# Tuning an antibody Fv against ZapA

The starting design is an antibody Fv set against a loop and neighbouring helices of ZapA, a cell division protein from Pseudomonadota. All structures and binding outcomes here are computed, not measured.

Target: MEVKILDKEYLVACPHEAQDGLRKAAMHLDHKMREIRESGKVFGTEKIAVMAALNLTYELIEQSLSSSDTQKYVTEMNDKLDTILSNIK

Starting design: VH: EVQLVESGGGLVQPGGSLRLSCVASGFTVSDDMMNWVRQAPGKGLEWLSYIDGEEGETYYADSVKGRFTISRDNAKNSMYLQMNSLRAEDTAVYYCVRAKFQIYGPGFVYPADSWGQGTLVTVSS VL: DIVMTQSPLSLPVTPGEPASISCRSSQSLLLLGNQHLDWYLQKPGQSPQLLIYLASNRFSGVPDRFSGSGSGTDFTLKISRVEAEDVGVYYCMQNYKGNTFGQGTRLEIK

In silico complex, binder last:
């Protein structure tokens, strides 16, 4: 099946029963990446994709947070991601 | 130490052209967002244009779009503003501004932390 | 285009008294969890300087009597105790999409 993200088409192999879920994921990612691009502050598809991935990962981890140990882990991951993103420039 | 030095301002007639320069030191212009901001005498600040460090993408305020062009020369660590079809309302002090990209929580910020001292452009008969 | 509206435009203050400046945007400035609103001060005869970024973060070297708050469309800069060196014009600026300054607020000692 084909999905479109930031005006590019990607051919993705998936079982028939996974197609609706994959289509929804592609639409959500596309919307996030467009929001970042339209800000006019983040340039280049790689940087936009990394920012989208960071934001979505942060939201995913925050949804699963229920303890102080989990909060410590999120802080450590955020520090590591900040270092990695600083080096991409 | 970060420094930004503007030059190229002066007196020009309406319809004329002028090229402003900004020489940077203490950082690499291709690493950061570089900006032009102006202030007409007795008036507020207006953000005119920026160029990103990586892709070279540009933005222009509607007031100058089509007349002004931002560019950079990475070998000279410099940024420029080519101003064409100048009007009396373009009379202002023009500032060179650096905004450094930073990750902040799940997002980003571009603090405009370094400003030059400005160069005066006067458009008059 | 995002319109930024400051109030008051002129703010006479007695030294030692608090000051408050309002900034309102025509749309939300929230992007990726951050409020994309900065505050600048231009002292007489000087270039502008950054005071507050992302609504509430003091830039390096800015005294703690300056504080920023707000979210969405409504933002406030407060000075807990005005000093003579605080004289100048204060600008809010949105950087959610493009960059747009408010009209400025001139703070003066009366």
């Amino acid at each position: 099946m084909e999905v479109k993200i930031l005006d590019k088409e990607y051919l993705v192999a998936c079982p028939h029963e996974a197609q609706d879920g994959l289509r929804k994921a592609a639409m959500h990612l596309d919307h996030k990446m467009r929001e970042i691009r339209e800000s006019g502050k983040v340039f280049g598809t790689e940087k936009i994709a990394v920012m989208a991935a960071l934001n979505l990962t942060y939201e995913l981890i925050e949804q699963s947070l229920s303890s102080s140990d989990t909060q410590k882990y999120v802080t450590e991951m955020n520090d590591k991601l900040d270092t990695i993103l600083s080096n991409i420039k | 130490e970060v420094q930004l030095v503007e030059s190229g301002g002066g007196l020009v007639q309406p319809g004329g052209s002028l090229r402003l320069s900004c020489v940077a030191s203490g950082f690499t212009v291709s690493d950061d967002m570089m900006n032009w901001v102006r202030q007409a005498p007795g008036k507020g600040l207006e953000w005119l244009s920026y160029i990103d460090g990586e892709e070279g993408e540009t933005y222009y305020a509607d007031s100058v779009k089509g007349r002004f062009t931002i560019s950079r020369d990475n070998a000279k660590n410099s940024m420029y503003l080519q101003m064409n079809s100048l009007r009396a309302e373009d009379t202002a002090v023009y500032y060179c501004v650096r905004a450094k990209f930073q990750i902040y929580g799940p997002g980003f910020v571009y603090p405009a932390d370094s400003w030059g001292q400005g160069t005066l452009v006067t458009v008059s008969s | 285009d995002i319109v930024m509206t400051q109030s008051p435009l002129s703010l006479p203050v007695t030294p030692g008294e608090p000051a408050s400046i309002s900034c309102r945007s025509s749309q939300s400035l929230l992007l990726l969890g951050n409020q994309h609103l900065d505050w600048y001060l231009q002292k007489p005869g000087q270039s502008p300087q950054l005071l507050i970024y992302l609504a509430s973060n003091r830039f390096s070297g800015v005294p703690d009597r300056f504080s920023g708050s707000g979210s969405g469309t409504d933002f406030t800069l407060k000075i807990s105790r005005v000093e003579a060196e605080d004289v100048g014009v204060y600008y809010c600026m949105q950087n959610y999409k493009g960059n747009t300054f408010g009209q400025g607020t001139r703070l003066e000692i009366k």

H: and L: mark the heavy and light chains, each numbered sequentially; unprefixed residues belong to the target.

The target loop is held from several sides. H:M33, H:F108 and H:Y110 lie against K41, which hydrogen-bonds with CDR-L3, while CDR-H2 surrounds F43. On the helices, CDR-H3 covers K47, M51 and Y58, and CDR-L1 meets E35, I36 and N55. Each candidate is compared with the working design, the best so far.

## Candidate 1

Does L:Y96→R help, hurt or make no difference?

Prediction: It helps, and becomes the working design. The CDR-L3 tyrosine only grazes S39, whereas arginine forms a salt bridge with E35. Better charge pairing probably contributes, along with a new H:E54 bridge to K47 and a backbone hydrogen bond between L:G98 and S39.

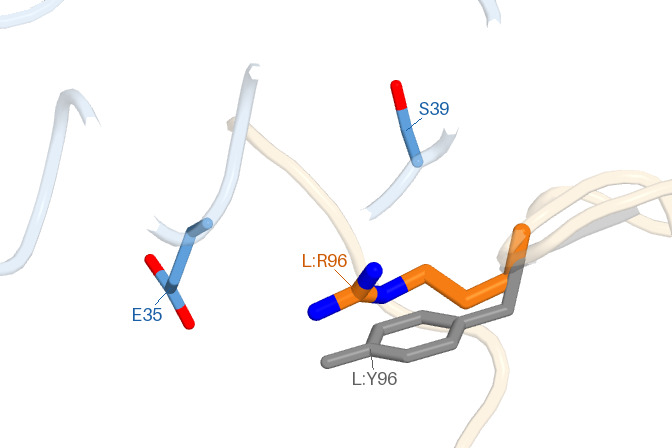
L:Y96→R near E35 and S39, with the old side chain gray, the new one orange and target residues blue. Dashes in these pictures mark polar contacts in a single prediction; only those that persist from model to model count as bonds in the text.

## Candidate 2

Should you expect H:Y50→G with H:P106→R to boost binding?

Prediction: No, expect a decline. H:Y50 hydrogen-bonds to the G40 backbone and rests on K41; H:P106 lies against Y58, its backbone bonded to N55. The mutant has no reliable pose, and either substitution could be responsible.

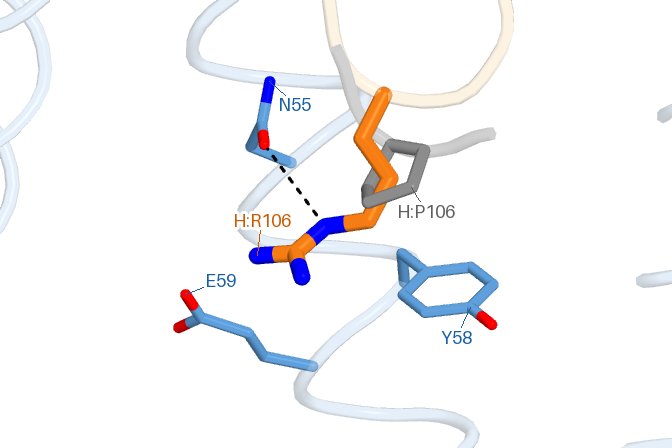
H:P106→R near N55, Y58 and E59.

## Candidate 3

Is H:P106→F positive, negative or null for affinity?

Prediction: Negative, most likely. Again the model cannot place the binder with confidence. An aromatic ring might seem a good partner for Y58, but proline also restricts the backbone, which may shape CDR-H3.

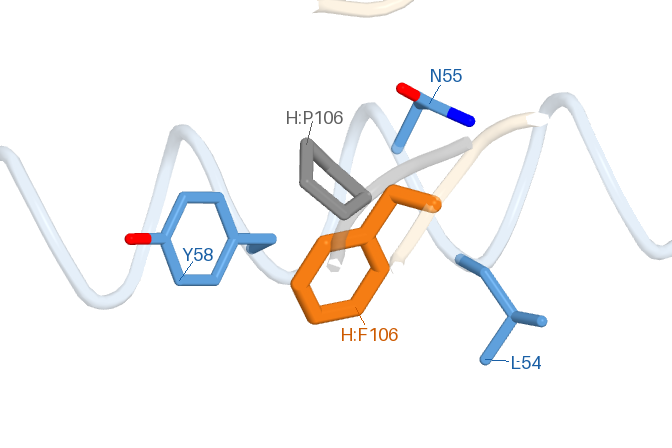
H:P106→F near L54, N55 and Y58.

## Candidate 4

Does H:Q102→K with H:P111→I leave binding unchanged?

Prediction: No, binding goes up, and both are kept. Neither CDR-H3 position touches the target consistently, before or after, so contacts do not explain the gain.

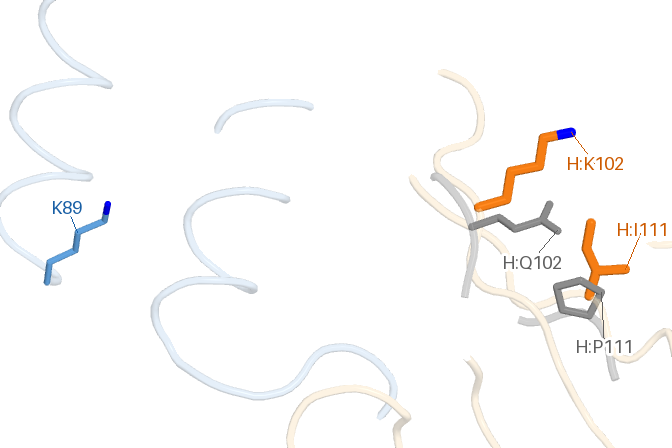
H:Q102→K and H:P111→I, shown with K89.

## Candidate 5

Does H:E54→D with L:R96→Y help, hurt or make no difference?

Prediction: It hurts. In CDR-H2, the shorter aspartate keeps the K47 salt bridge but stops packing against that lysine. L:R96, only brushing E35 and S39 in the current model, reverts to a tyrosine that skims S39. Undoing candidate 1 plausibly accounts for part of the drop.

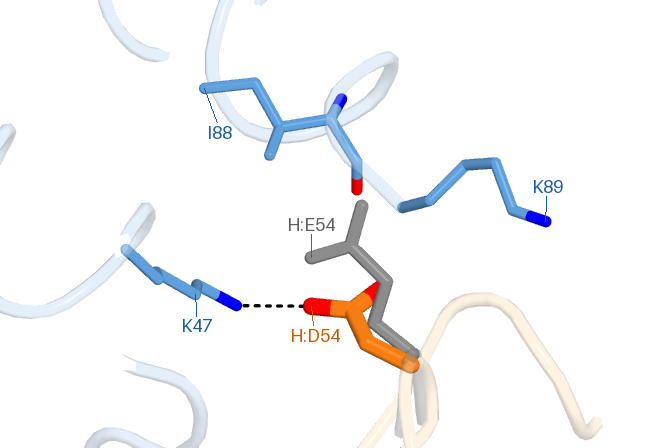
H:E54→D with K47, I88 and K89, the old binder overlaid on the new pose.

## Candidate 6

Should you expect L:L31→F with L:L32→M to boost binding?

Prediction: No, expect a decline. Phenylalanine adds I36 to the existing E35 contact, while methionine keeps I36 and N55 but loses K32. CDR-H3 gains S39 yet gives up L54, V42 and a hydrogen bond to K41, suggesting that the altered CDR-L1 shifts the wider fit.

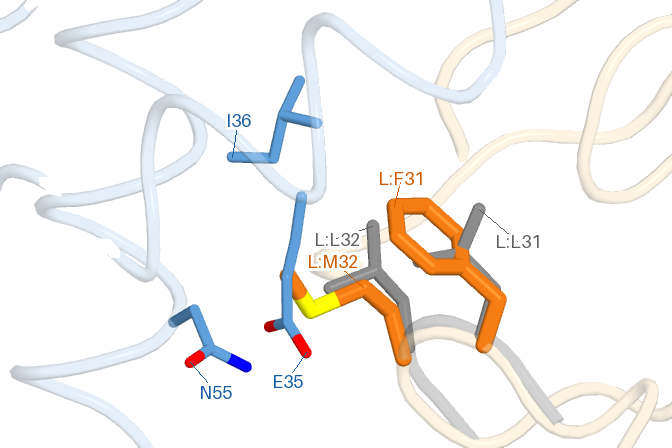
L:L31→F and L:L32→M near E35, I36 and N55, the old binder overlaid on the new pose.

## Candidate 7

Is H:G107→P positive, negative or null for affinity?

Prediction: Strongly negative, most likely. Glycine makes only glancing contact with M51, yet with proline no dependable pose emerges. This part of CDR-H3 may need glycine's small size or backbone freedom.

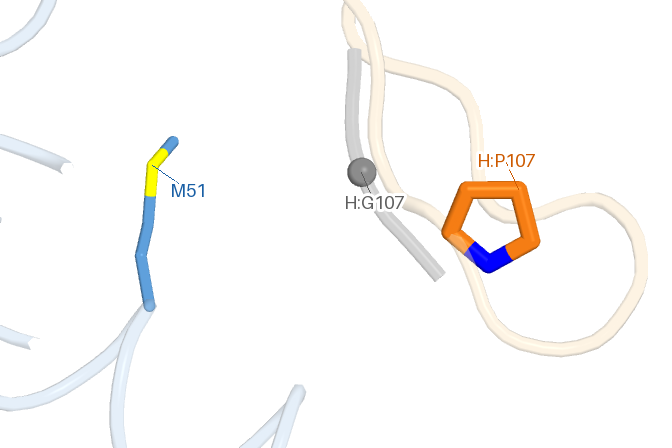
H:G107→P beside M51.

## Candidate 8

Does H:Y110→V with L:G98→Y leave binding unchanged?

Prediction: No, binding goes up, and both carry forward. Valine gives up the hydrogen bond to the K41 backbone but still rests against that residue. The new tyrosine preserves its position's backbone bonds to S39 and K41 and covers G40, while H:F101 gains K41 and V42. Closer packing around the loop may outweigh the lost bond.

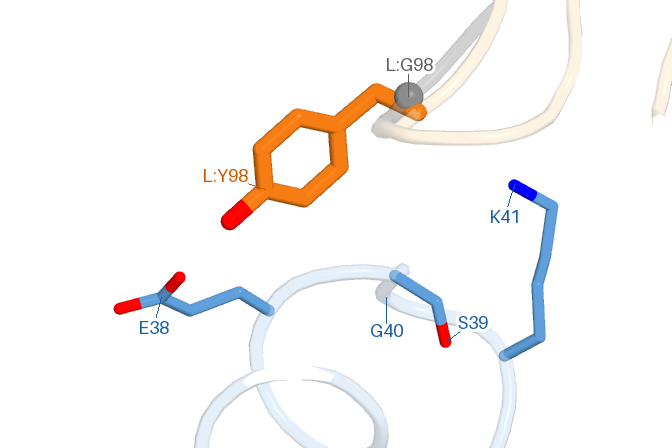
L:G98→Y near E38, S39, G40 and K41, the old binder overlaid on the new pose.

## Candidate 9

Does H:G105→L with L:N34→L help, hurt or make no difference?

Prediction: It helps, and both join the working design. Where glycine has no stable contact, H:L105 settles against L54 and Y58, a good hydrophobic match. Position L:34 makes no lasting contact either way, so the CDR-H3 leucine is the likelier cause, though it is not tested alone.

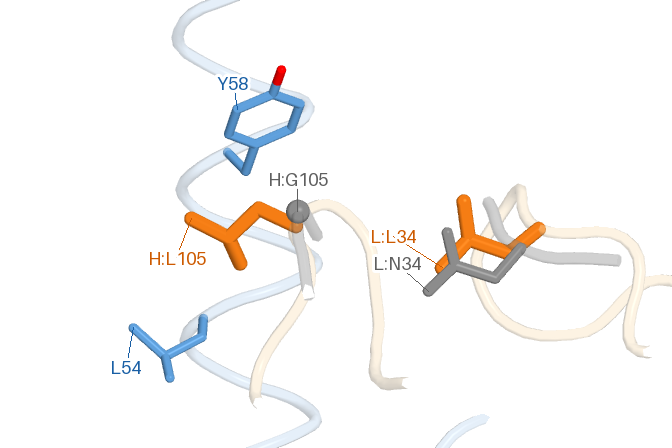
H:G105→L and L:N34→L, shown with L54 and Y58.

## Candidate 10

Should you expect H:G107→E with L:Y98→V to boost binding?

Prediction: No, expect a steep decline. Glutamate, like glycine, hardly reaches M51. Valine keeps both backbone bonds but uncovers G40, and L:L32 trades M51 for E35. Given candidate 7, losing the glycine is a reasonable suspect.

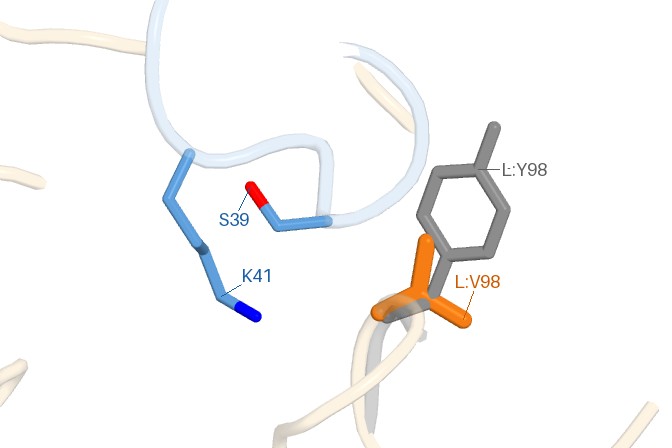
L:Y98→V near S39 and K41, the old binder overlaid on the new pose.

## Candidate 11

Is H:E57→I with L:L32→H positive, negative or null for affinity?

Prediction: Strongly negative, most likely. Isoleucine meets F43 as glutamate does. Histidine adds hydrogen bonds to E35 and the K32 backbone but loses leucine's M51 contact, and H:E55 loses its salt bridge to K47. The new bonds apparently cannot repay those losses.

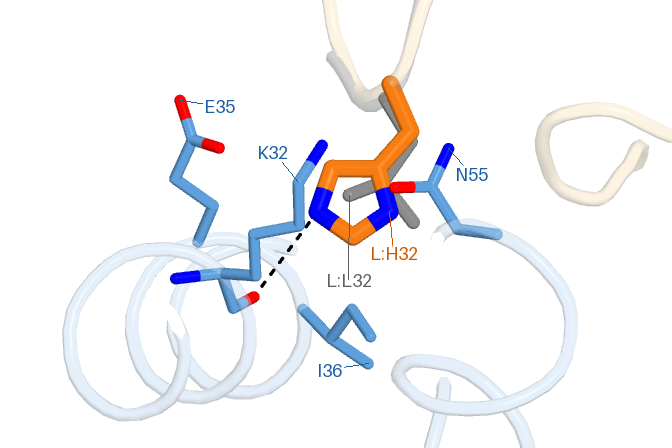
L:L32→H near K32, E35, I36 and N55, the old binder overlaid on the new pose.

## Candidate 12

Does L:K97→T with L:Y98→T leave binding unchanged?

Prediction: Yes, essentially unchanged, so the working design stays. Either residue at L:97 just skirts E38 and S39. Threonine at L:98 loses G40 but retains the backbone bonds to S39 and K41, suggesting that the ring is dispensable.

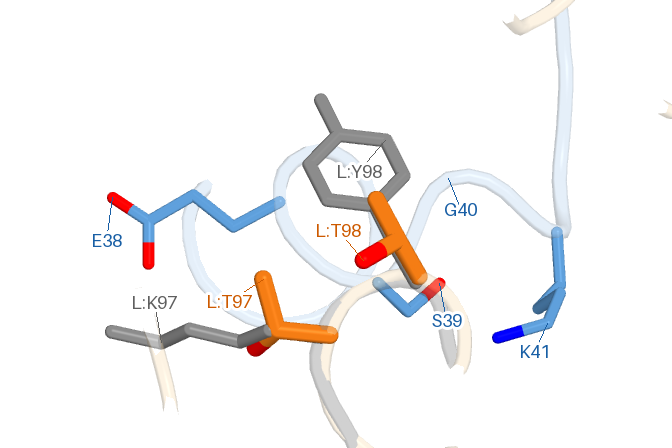
L:K97→T and L:Y98→T near E38, S39, G40 and K41.

## Candidate 13

Does L:N99→L help, hurt or make no difference?

Prediction: It hurts. Asparagine hydrogen-bonds to K41; the similarly sized leucine side chain cannot, and scarcely touches it. This lone mutation suggests that the lysine needs a polar partner here.

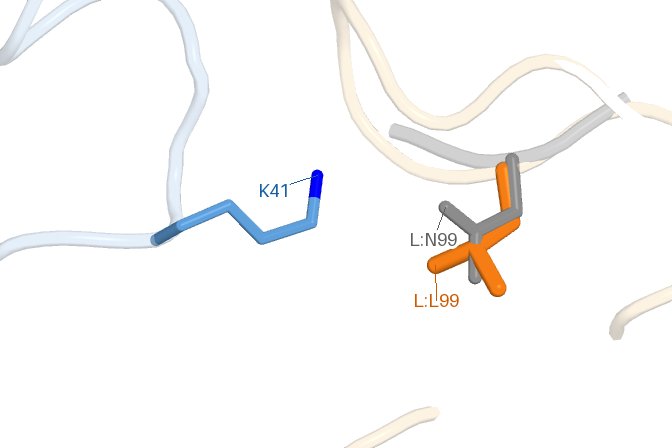
L:N99→L beside K41, the old binder overlaid on the new pose.

## Candidate 14

Should you expect H:E57→L with H:P106→L to boost binding?

Prediction: No, expect a steep decline. Both leucines preserve their positions' contacts, with F43 and with N55 and Y58 respectively. However, neighbouring H:L105 comes away from L54 and Y58, and L:L32 leaves K32, consistent with a change in loop shape.

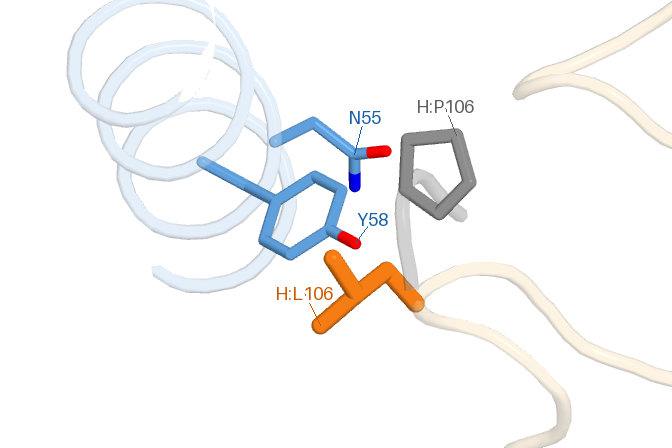
H:P106→L near N55 and Y58.

## Candidate 15

Is H:P106→V positive, negative or null for affinity?

Prediction: Strongly negative, most likely. Valine keeps the N55 backbone bond and Y58 contact, and even packs against N55. Yet H:L105 again loses L54 and Y58, and the H:E55 bridge to K47 breaks. Proline's value probably lies in positioning the surrounding loop.

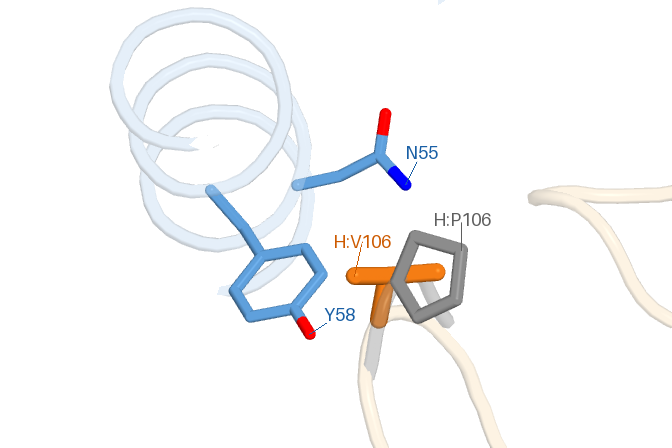
H:P106→V near N55 and Y58.

## Candidate 16

Does H:L105→F with L:Y98→M leave binding unchanged?

Prediction: No, binding goes down sharply. Phenylalanine retains L54 and Y58, reaches V74 and M77, and bonds to N78 through its backbone. Methionine keeps the K41 bond but loses S39 and G40. CDR-H2 gains packing on the target loop, while H:E55 loses its K47 bridge. The added contacts may come at the expense of more useful ones.

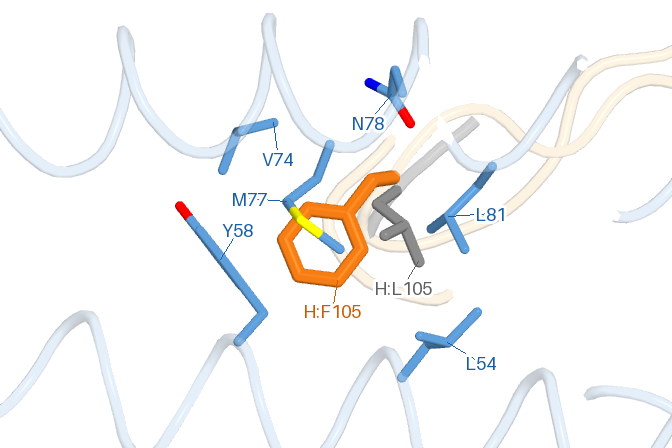
H:L105→F near L54, Y58, V74, M77, N78 and L81, the old binder overlaid on the new pose.

## The final design

The best design is candidate 9, carrying H:Q102→K, H:G105→L, H:Y110→V, H:P111→I, L:N34→L, L:Y96→R and L:G98→Y. It is predicted to bind far better than the start, with moderate confidence in the modelled interface.

Final design: VH: EVQLVESGGGLVQPGGSLRLSCVASGFTVSDDMMNWVRQAPGKGLEWLSYIDGEEGETYYADSVKGRFTISRDNAKNSMYLQMNSLRAEDTAVYYCVRAKFKIYLPGFVVIADSWGQGTLVTVSS VL: DIVMTQSPLSLPVTPGEPASISCRSSQSLLLLGLQHLDWYLQKPGQSPQLLIYLASNRFSGVPDRFSGSGSGTDFTLKISRVEAEDVGVYYCMQNRKYNTFGQGTRLEIK

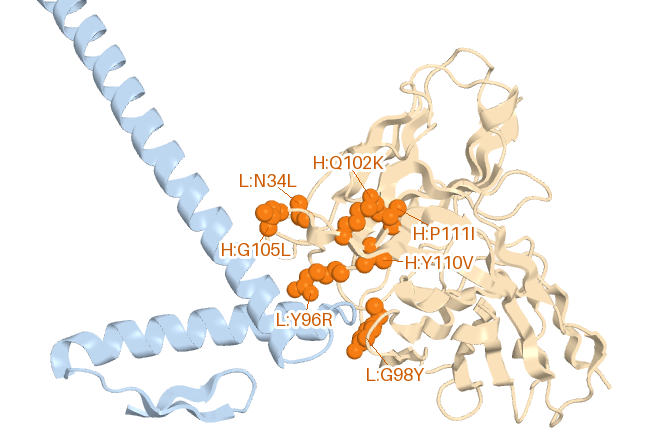
The final complex, with the target pale blue, the binder pale orange and side chains that differ from the start as orange spheres.

## What ZapA wants from a binder

Around the target loop, the predictions favor nonpolar packing on K41 and V42 from H:M33, H:F101, H:F108 and H:V110, together with hydrogen bonds: H:Y50 to G40, L:N99 to K41, and the L:98 backbone to S39 and K41. The L:98 side chain appears less important.

On the helices, they favor hydrophobic side chains at H:103, H:105 and L:32, covering I36, M51, L54 and Y58. Opposite charges suit the charged residues, with L:R96 facing E35, and H:E54 and H:E55 facing K47.

They argue against replacing H:P106 or H:G107, which probably shape CDR-H3, and against making L:99 nonpolar. Paired mutations also urge caution over replacing L:L32 or H:E57, or enlarging H:L105. Extra contacts at one position are worth little if established ones give way elsewhere.